Biochemist: The target is a putative pterin-4-alpha-carbinolamine dehydratase, with this sequence: MKLSIAAINDMLDKLEGWNLEGSEIYKMFEFPSFADAILFVSQIAERAEASDHHPDIDIRYRKVKISLSTHSENGLTKKDFMLAGEIDRIKGQM

The starting design is a 76-residue minibinder: SFKFTIRDEDRGLYAEFEFDPDGNFRIKIRVPFDDGDDADKEDVKLVLQLALHMRKLILRRRLRRLRKLLKKKKKQ

The predicted pose of the binder on its target:
Amino acid sequence: MKLSIAAINDMLDKLEGWNLEGSEIYKMFEFPSFADAILFVSQIAERAEASDHHPDIDIRYRKVKISLSTHSENGLTKKDFMLAGEIDRIKGQM
Amino acid sequence: SFKFTIRDEDRGLYAEFEFDPDGNFRIKIRVPFDDGDDADKEDVKLVLQLALHMRKLILRRRLRRLRKLLKKKKKQ
């Protein structure tokens, strides 16, 4: 269910470093090596498959941009923010 | 569907992974030619390992869906 702007702002306040741009949220991550960036994306892929909700991922060497939206709703849903939280947990456990 | 892209124009490494709603995926990979150094070759290996990992995840999902169908059939 597509979130209102007020709900989006409330959920963004509970996250750190995620930015709203248009109908999606994104965050940039940087790693000491390309191998770490690839490991990060590999673990995100596992979480995305388990939840049947997938981010767009742009890897530029050691920098990884993660973008989330719910295309079927043409906007943001709770799934986007739940996965953003999972992605932050993955980063923190590395 | 969703997509993720690996892009390193300085080394000529590119990969694009695209997944459709049914769990099929397409992978496009462009790699450096022979004049790359050993670090470039290791990074290409990591991209290929990621591709194999993604294939394994998709096969696991298909197996989970098959197991659900078999449980529904037993209930009949």

Where do they meet?

Structural biologist: The target offers a strand, D56 to R60, beside a helix bearing F34, I38, V41 and A45, followed by the acidic E46 and E49. The binder pairs its first strand with the target's strand and lays its helix along the target's helix. All structures and outcomes here are computed predictions, untested by experiment. Each mutant is compared with the template, meaning the best design so far.

Biochemist: If F4M, L50F and L57A were adopted in the binder, would they be worth keeping?

Structural biologist: No, predicted binding declines. In the template, F4 rests on target V41 and I57, L50 on I38 and S42, and L57 on A45, E46 and E49. The mutant cannot be placed reliably, so its contacts are unknown. Reshaping the hydrophobic faces of strand and helix together may spoil the fit, but no single replacement can be blamed.

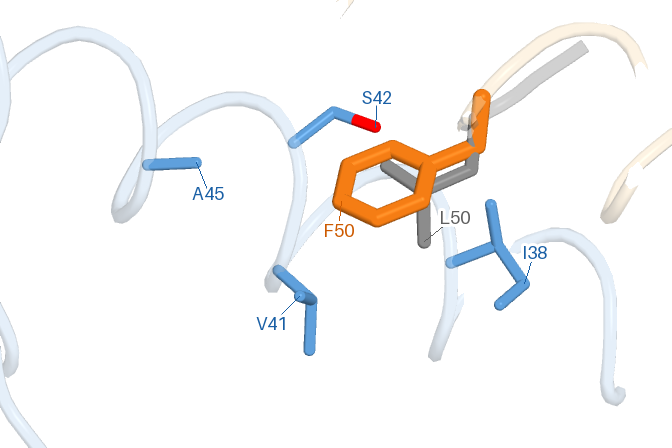
L50F, with the old side chain gray, the new one orange, and target I38, V41, S42 and A45 blue. Throughout, dashed lines are the polar contacts of just the one model drawn; some don't hold up in repeat predictions, and the text doesn't count them.

Biochemist: Tell me whether F19M affects binding.

Structural biologist: It seems to: modelled binding improves, and the mutant becomes the template. F19, in the binder's second strand, has no consistent target contact, and methionine only grazes target E49. That hardly explains the gain, though a flexible side chain might let the binder's core settle better.

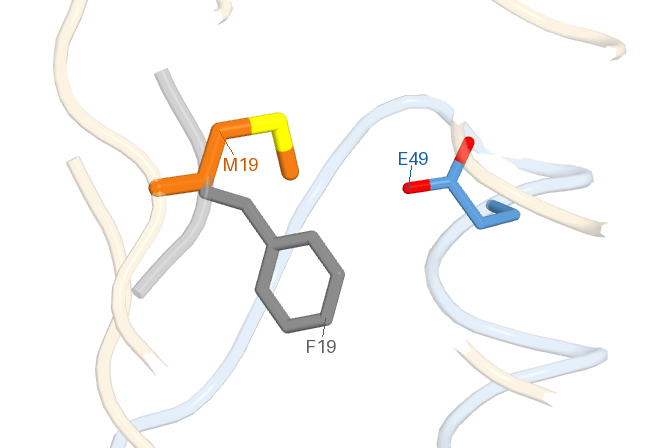
F19M beside target E49.

Biochemist: Does the D43S mutant bind less or more avidly than the template?

Structural biologist: Less avidly, by prediction, so D43 stays. Aspartate and serine at this helix position both lie against target F34, and the contacts leave the loss unexplained.

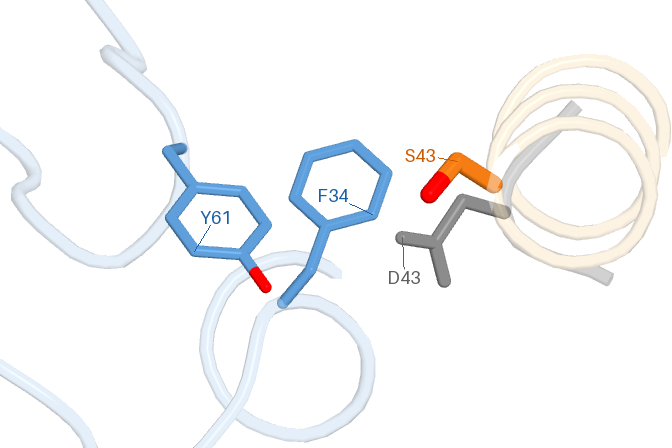
D43S with target F34 and Y61.

Biochemist: Does T5V weaken or strengthen binding?

Structural biologist: It strengthens predicted binding greatly and is carried forward. Both residues make the same backbone hydrogen bonds from the first strand to target I57 and I59. Valine keeps threonine's branched shape, which suits a strand, but has a methyl in place of the hydroxyl. Perhaps that is cheaper to shield from water where the strands pair.

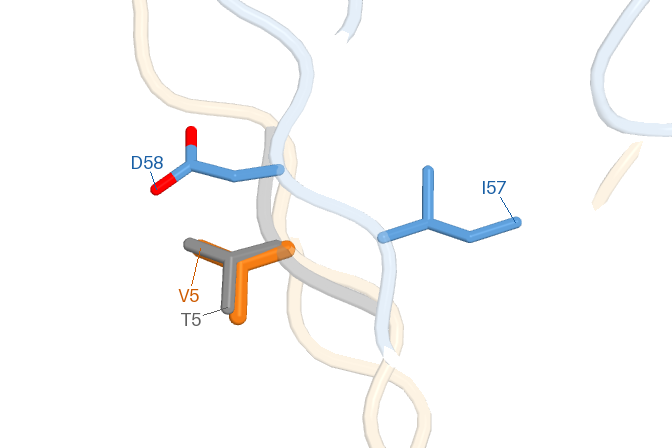
T5V with target I57 and D58.

Biochemist: In which direction does K3V push binding?

Structural biologist: Sharply downward in the prediction, so it is dropped. K3, just before the first strand, hydrogen-bonds through its backbone to target D56 and to the backbone of I57. Valine merely brushes both, and binder H53 stops packing against target E46. The end of the strand pairing appears to loosen in this arrangement.

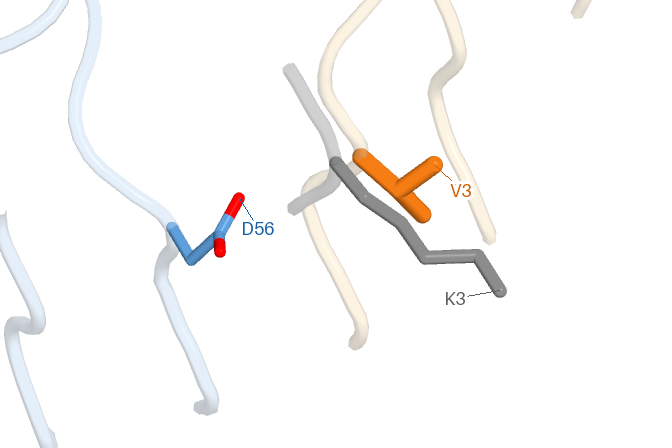
K3V beside target D56.

Biochemist: Would K3M, V5L, I6T and R7D together be worth keeping?

Structural biologist: No, computed binding falls steeply. In the template this stretch pairs with the target strand, I6 sits against target F34 and I59, and R7 forms a salt bridge with target D58. All the replaced positions lose stable contact, and binder F2 and F4 lose packing too. The binder shifts, bringing its F25 against target A45 and H54 and its R26 backbone to I57. Aspartate could repel D58, and threonine offers less hydrophobic surface, but their effects cannot be separated.

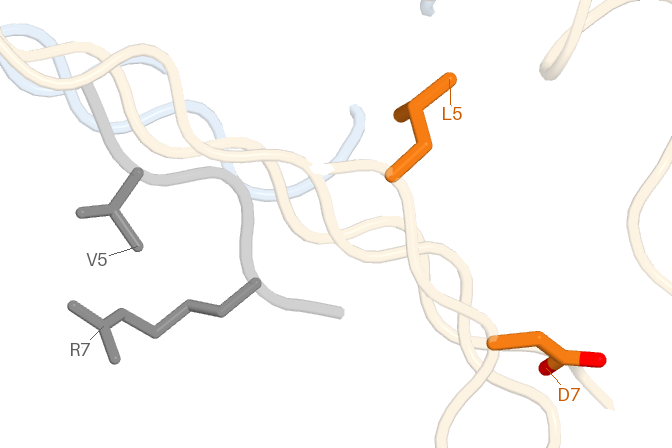
R7D and V5L, with the old binder overlaid on the new pose and no target residue near enough to draw.

Biochemist: Tell me whether F4G alone affects binding.

Structural biologist: It seems to: predicted binding is much weaker, and F4 stays. Its ring covers target V41, A45 and I57, whereas glycine scarcely reaches I57. Binder K3 also loses its bond to target D56, and R7 its salt bridge to D58. Binder F2 moves onto target A45, P55 and I57, apparently without making up the loss. This suggests that the ring at position 4 anchors the strand, although glycine's flexibility may also hurt.

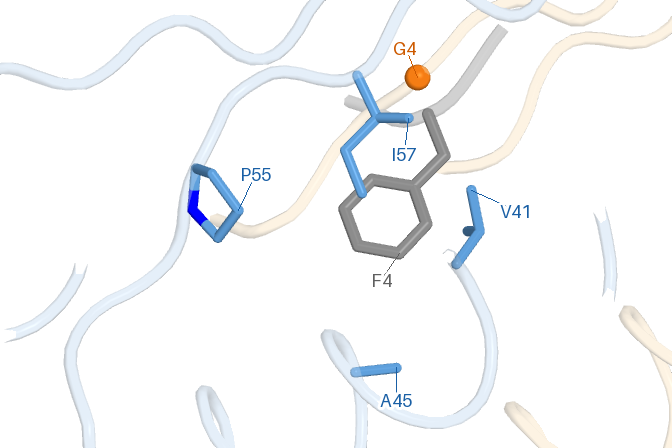
F4G with target V41, A45, P55 and I57.

Biochemist: Does the mutant with D8I, E9H, D10V and H53L bind less or more avidly?

Structural biologist: More avidly, as modelled, and it becomes the template. The acidic stretch of the first strand previously offered only a glancing contact from D8 to target Y61. Now I8 lies against target F34 and I59, V10 meets F34 and Y61, and H9 pairs its backbone with I59 and Y61 while resting on R60. In the binder's helix, L53 keeps histidine's packing against target S42 and E46 but gives up its hydrogen bonds.

The binder also shifts: its K3 loses the bonds to target D56 and I57, F4 leaves V41 and gains H54, and I6 meets V41 and I57. Covering a hydrophobic patch with strand-friendly side chains plausibly helps, but the credit belongs to the group.

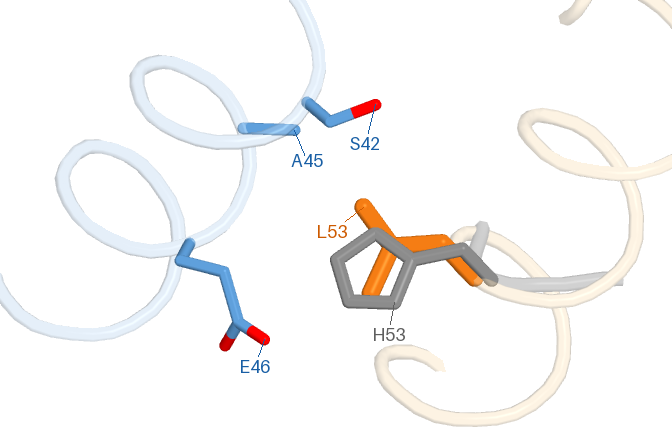
H53L with target S42, A45 and E46.

Biochemist: On this template, does D43S weaken or strengthen binding?

Structural biologist: It again weakens predicted binding and is left out. Serine still touches target F34. Binder F2 gains target H71, while R61 loses a hydrogen bond to target H54. Neither clearly explains a loss seen on both templates; aspartate may instead help stabilize the early turns of the binder's helix.

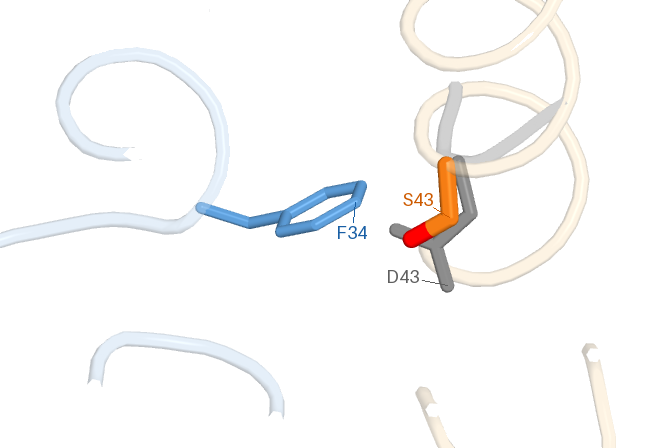
D43S beside target F34.

Biochemist: In which direction do F4M, H9D and D43A push binding?

Structural biologist: Downward, by prediction, so the template stands. F4 now spans target A45, A48, H54, P55 and I57, of which methionine retains only A45 and H54. D9 keeps the backbone pairing with target I59 but loses Y61 and R60, and binder R11 also lets go of Y61. A43 still meets target F34. Binder S1 gains hydrogen bonds to target H53 and H54, but these seem insufficient to offset the thinner packing and lost pairing.

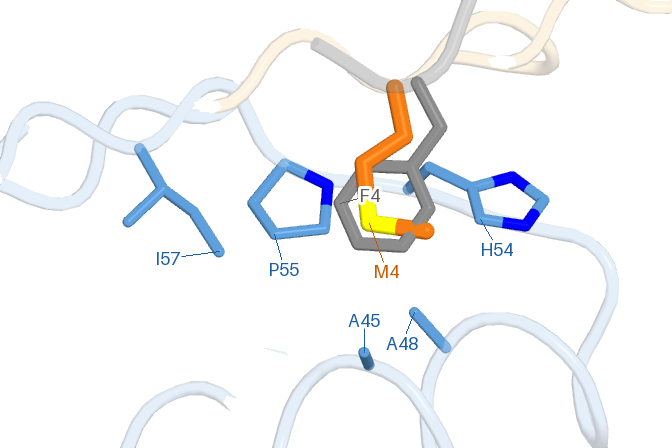
F4M with target A45, A48, H54, P55 and I57.

Biochemist: If F4H, I8A and D43P were adopted, would they be worth keeping?

Structural biologist: No, expected binding drops a long way. H4 touches target H54 and hydrogen-bonds to its backbone, but abandons the rest of phenylalanine's largely nonpolar patch. A8 keeps target I59 but no longer reaches F34. P43 remains against F34, though proline can strain a helix. Binder R60 also loses its salt bridge to target E46. Any of these could contribute.

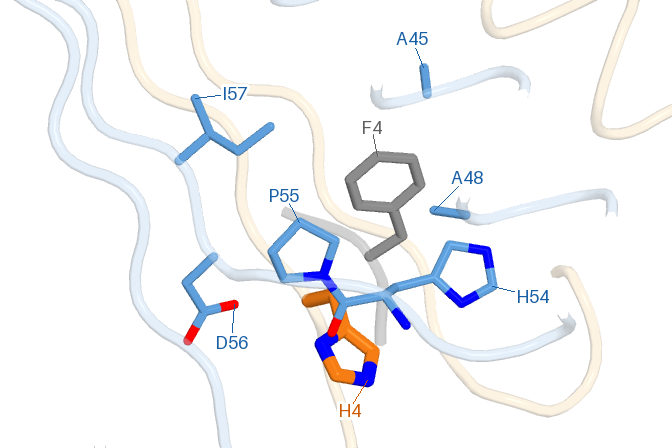
F4H with target A45, A48, H54, P55, D56 and I57.

Biochemist: Tell me whether V44I affects binding.

Structural biologist: It doesn't appear to in the prediction, so V44 stays. Neither side chain at this helix position engages the target, and a new contact between binder F2 and target H71 brings no evident benefit.

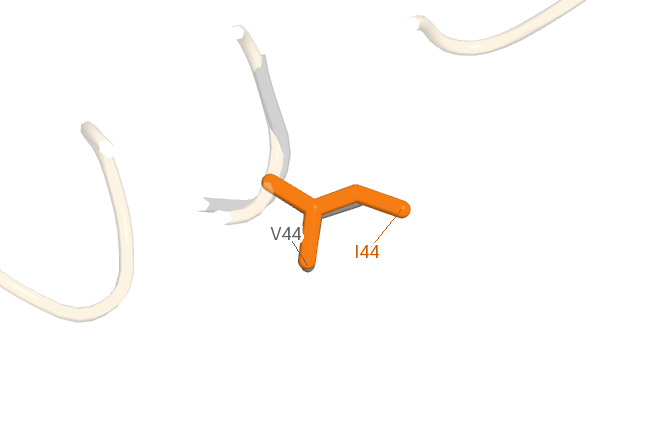
V44I, with no target residue close enough to show.

Biochemist: Does the mutant with E18V, I58A and R65K bind less or more avidly?

Structural biologist: More avidly, as computed, and all three enter the template. Position 18 is in the second strand and the others are in the helix; none holds a target contact before or after. Binder R61 does trade its hydrogen bond to target H54 for a salt bridge with D52. An indirect effect on the fold or the helix's placement is possible, but the contacts give no firm explanation.

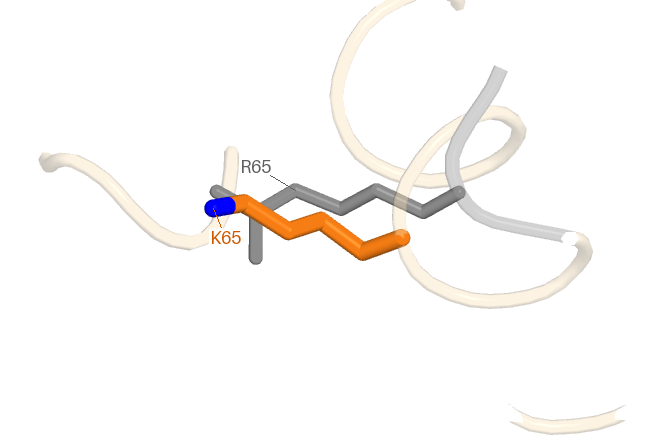
R65K, with no target residue within drawing range.

Biochemist: Does F17Y weaken or strengthen binding?

Structural biologist: Neither; predicted binding is about steady, and F17 is retained. Neither ring engages the target from the second strand. Binder V47 loses contact with target F34, and L50 with I38 and V41, so a lost contact does not always change the outcome.

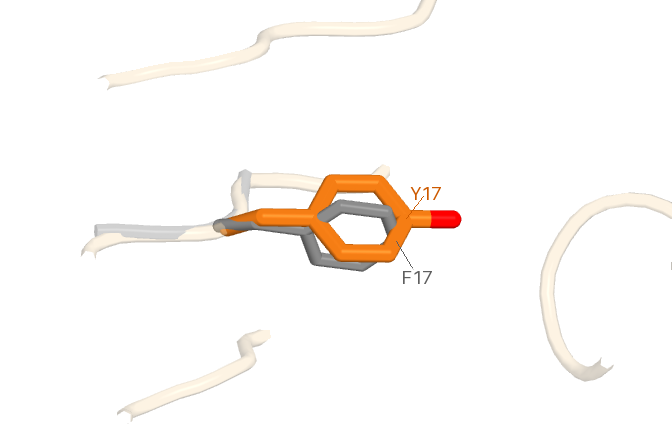
F17Y, with no target residue near enough to draw.

Biochemist: In which direction does K3V push binding on the current template?

Structural biologist: Nowhere much, by prediction, so K3 stays. Lysine now only skims target D56, and valine rests against H54. Earlier, this replacement disrupted backbone hydrogen bonds and was very costly. Those bonds went when the binder shifted, which probably leaves less to lose.

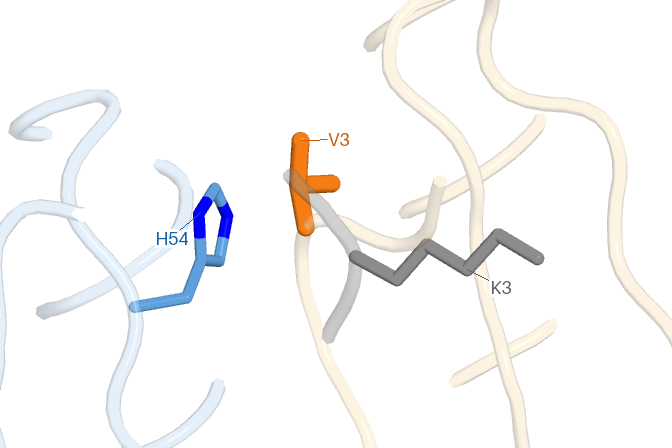
K3V beside target H54.

Biochemist: Would F4L, D43G and R64E be worth adopting?

Structural biologist: No, modelled binding declines. Like methionine, L4 keeps target A45 and H54 but misses A48, P55 and I57. G43 hardly reaches target F34. In the helix, R64E removes a salt bridge to target E49 and brings negative charge toward an acidic surface, while binder R61 loses packing against E49. Each replacement is a plausible cost, but none is isolated.

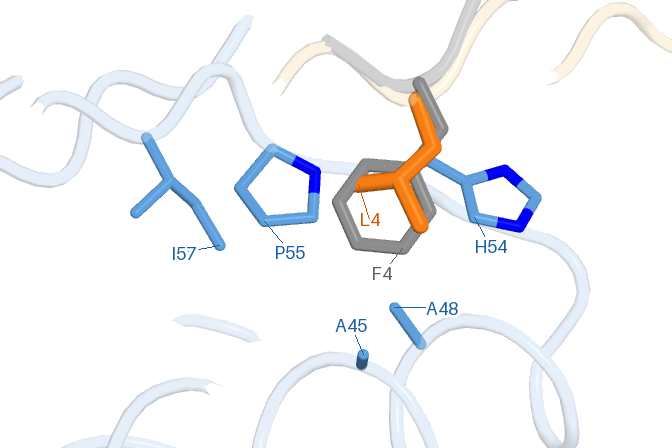
F4L with target A45, A48, H54, P55 and I57.

Biochemist: Tell me whether K56R affects binding.

Structural biologist: It doesn't appear to; predicted binding is about the same, and K56 stays. Lysine has no lasting target contact, whereas arginine reaches from the helix to form a salt bridge with target E46. A surface ion pair may gain little over leaving both charges in water.

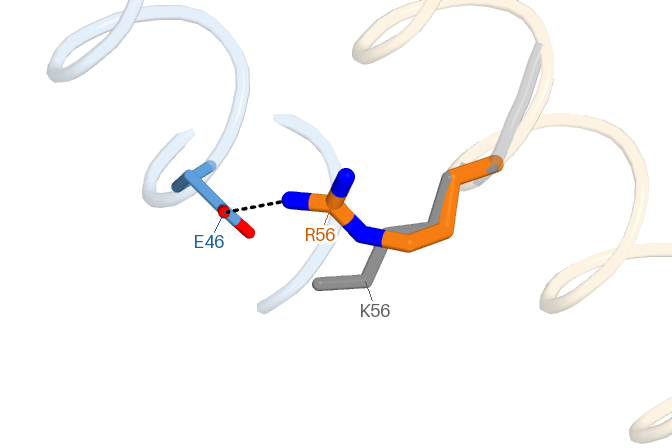
K56R beside target E46.

Biochemist: Which design comes out best overall?

Structural biologist: The one carrying T5V, D8I, E9H, D10V, E18V, F19M, H53L, I58A and R65K: SFKFVIRIHVRGLYAEFVMDPDGNFRIKIRVPFDDGDDADKEDVKLVLQLALLMRKLALRRRLRKLRKLLKKKKKQ

It is predicted to bind far better than the starting design, with a confidently modelled interface.

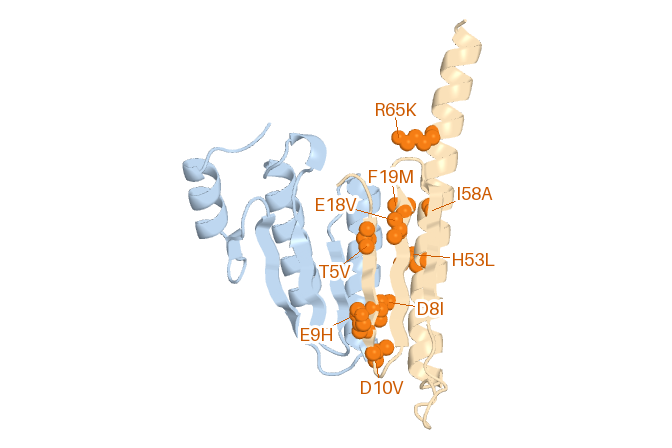
The final complex, with the target pale blue, the binder pale orange and side chains that differ from the start as orange spheres.

Biochemist: So what does this target want from a binder?

Structural biologist: The predictions favor a binder strand whose backbone at positions 5, 7 and 9 pairs with target I57, I59 and Y61. The clearest single preferences are phenylalanine at 4, spread over the patch around target A45, H54 and I57, and valine over threonine at 5. Branched hydrophobic residues at 6, 8 and 10 cover the target from V41 and I57 across to F34 and Y61, though their support comes from grouped replacements.

On the binder's helix, the favored design sets L46, V47, L50, L53 and L57 against the target helix, then R60, R61 and R64 against the acidic patch of target E46, E49 and D52. Aspartate at 43 and methionine at 19 are also preferred, for unclear reasons.

The predictions disfavor removing the ring at 4 or replacing D43. Combinations that shrink the strand's hydrophobic side chains, or put acids at 7, 9 or 64, also fare poorly. Position 3 is best left alone whenever its backbone takes part in the strand pairing.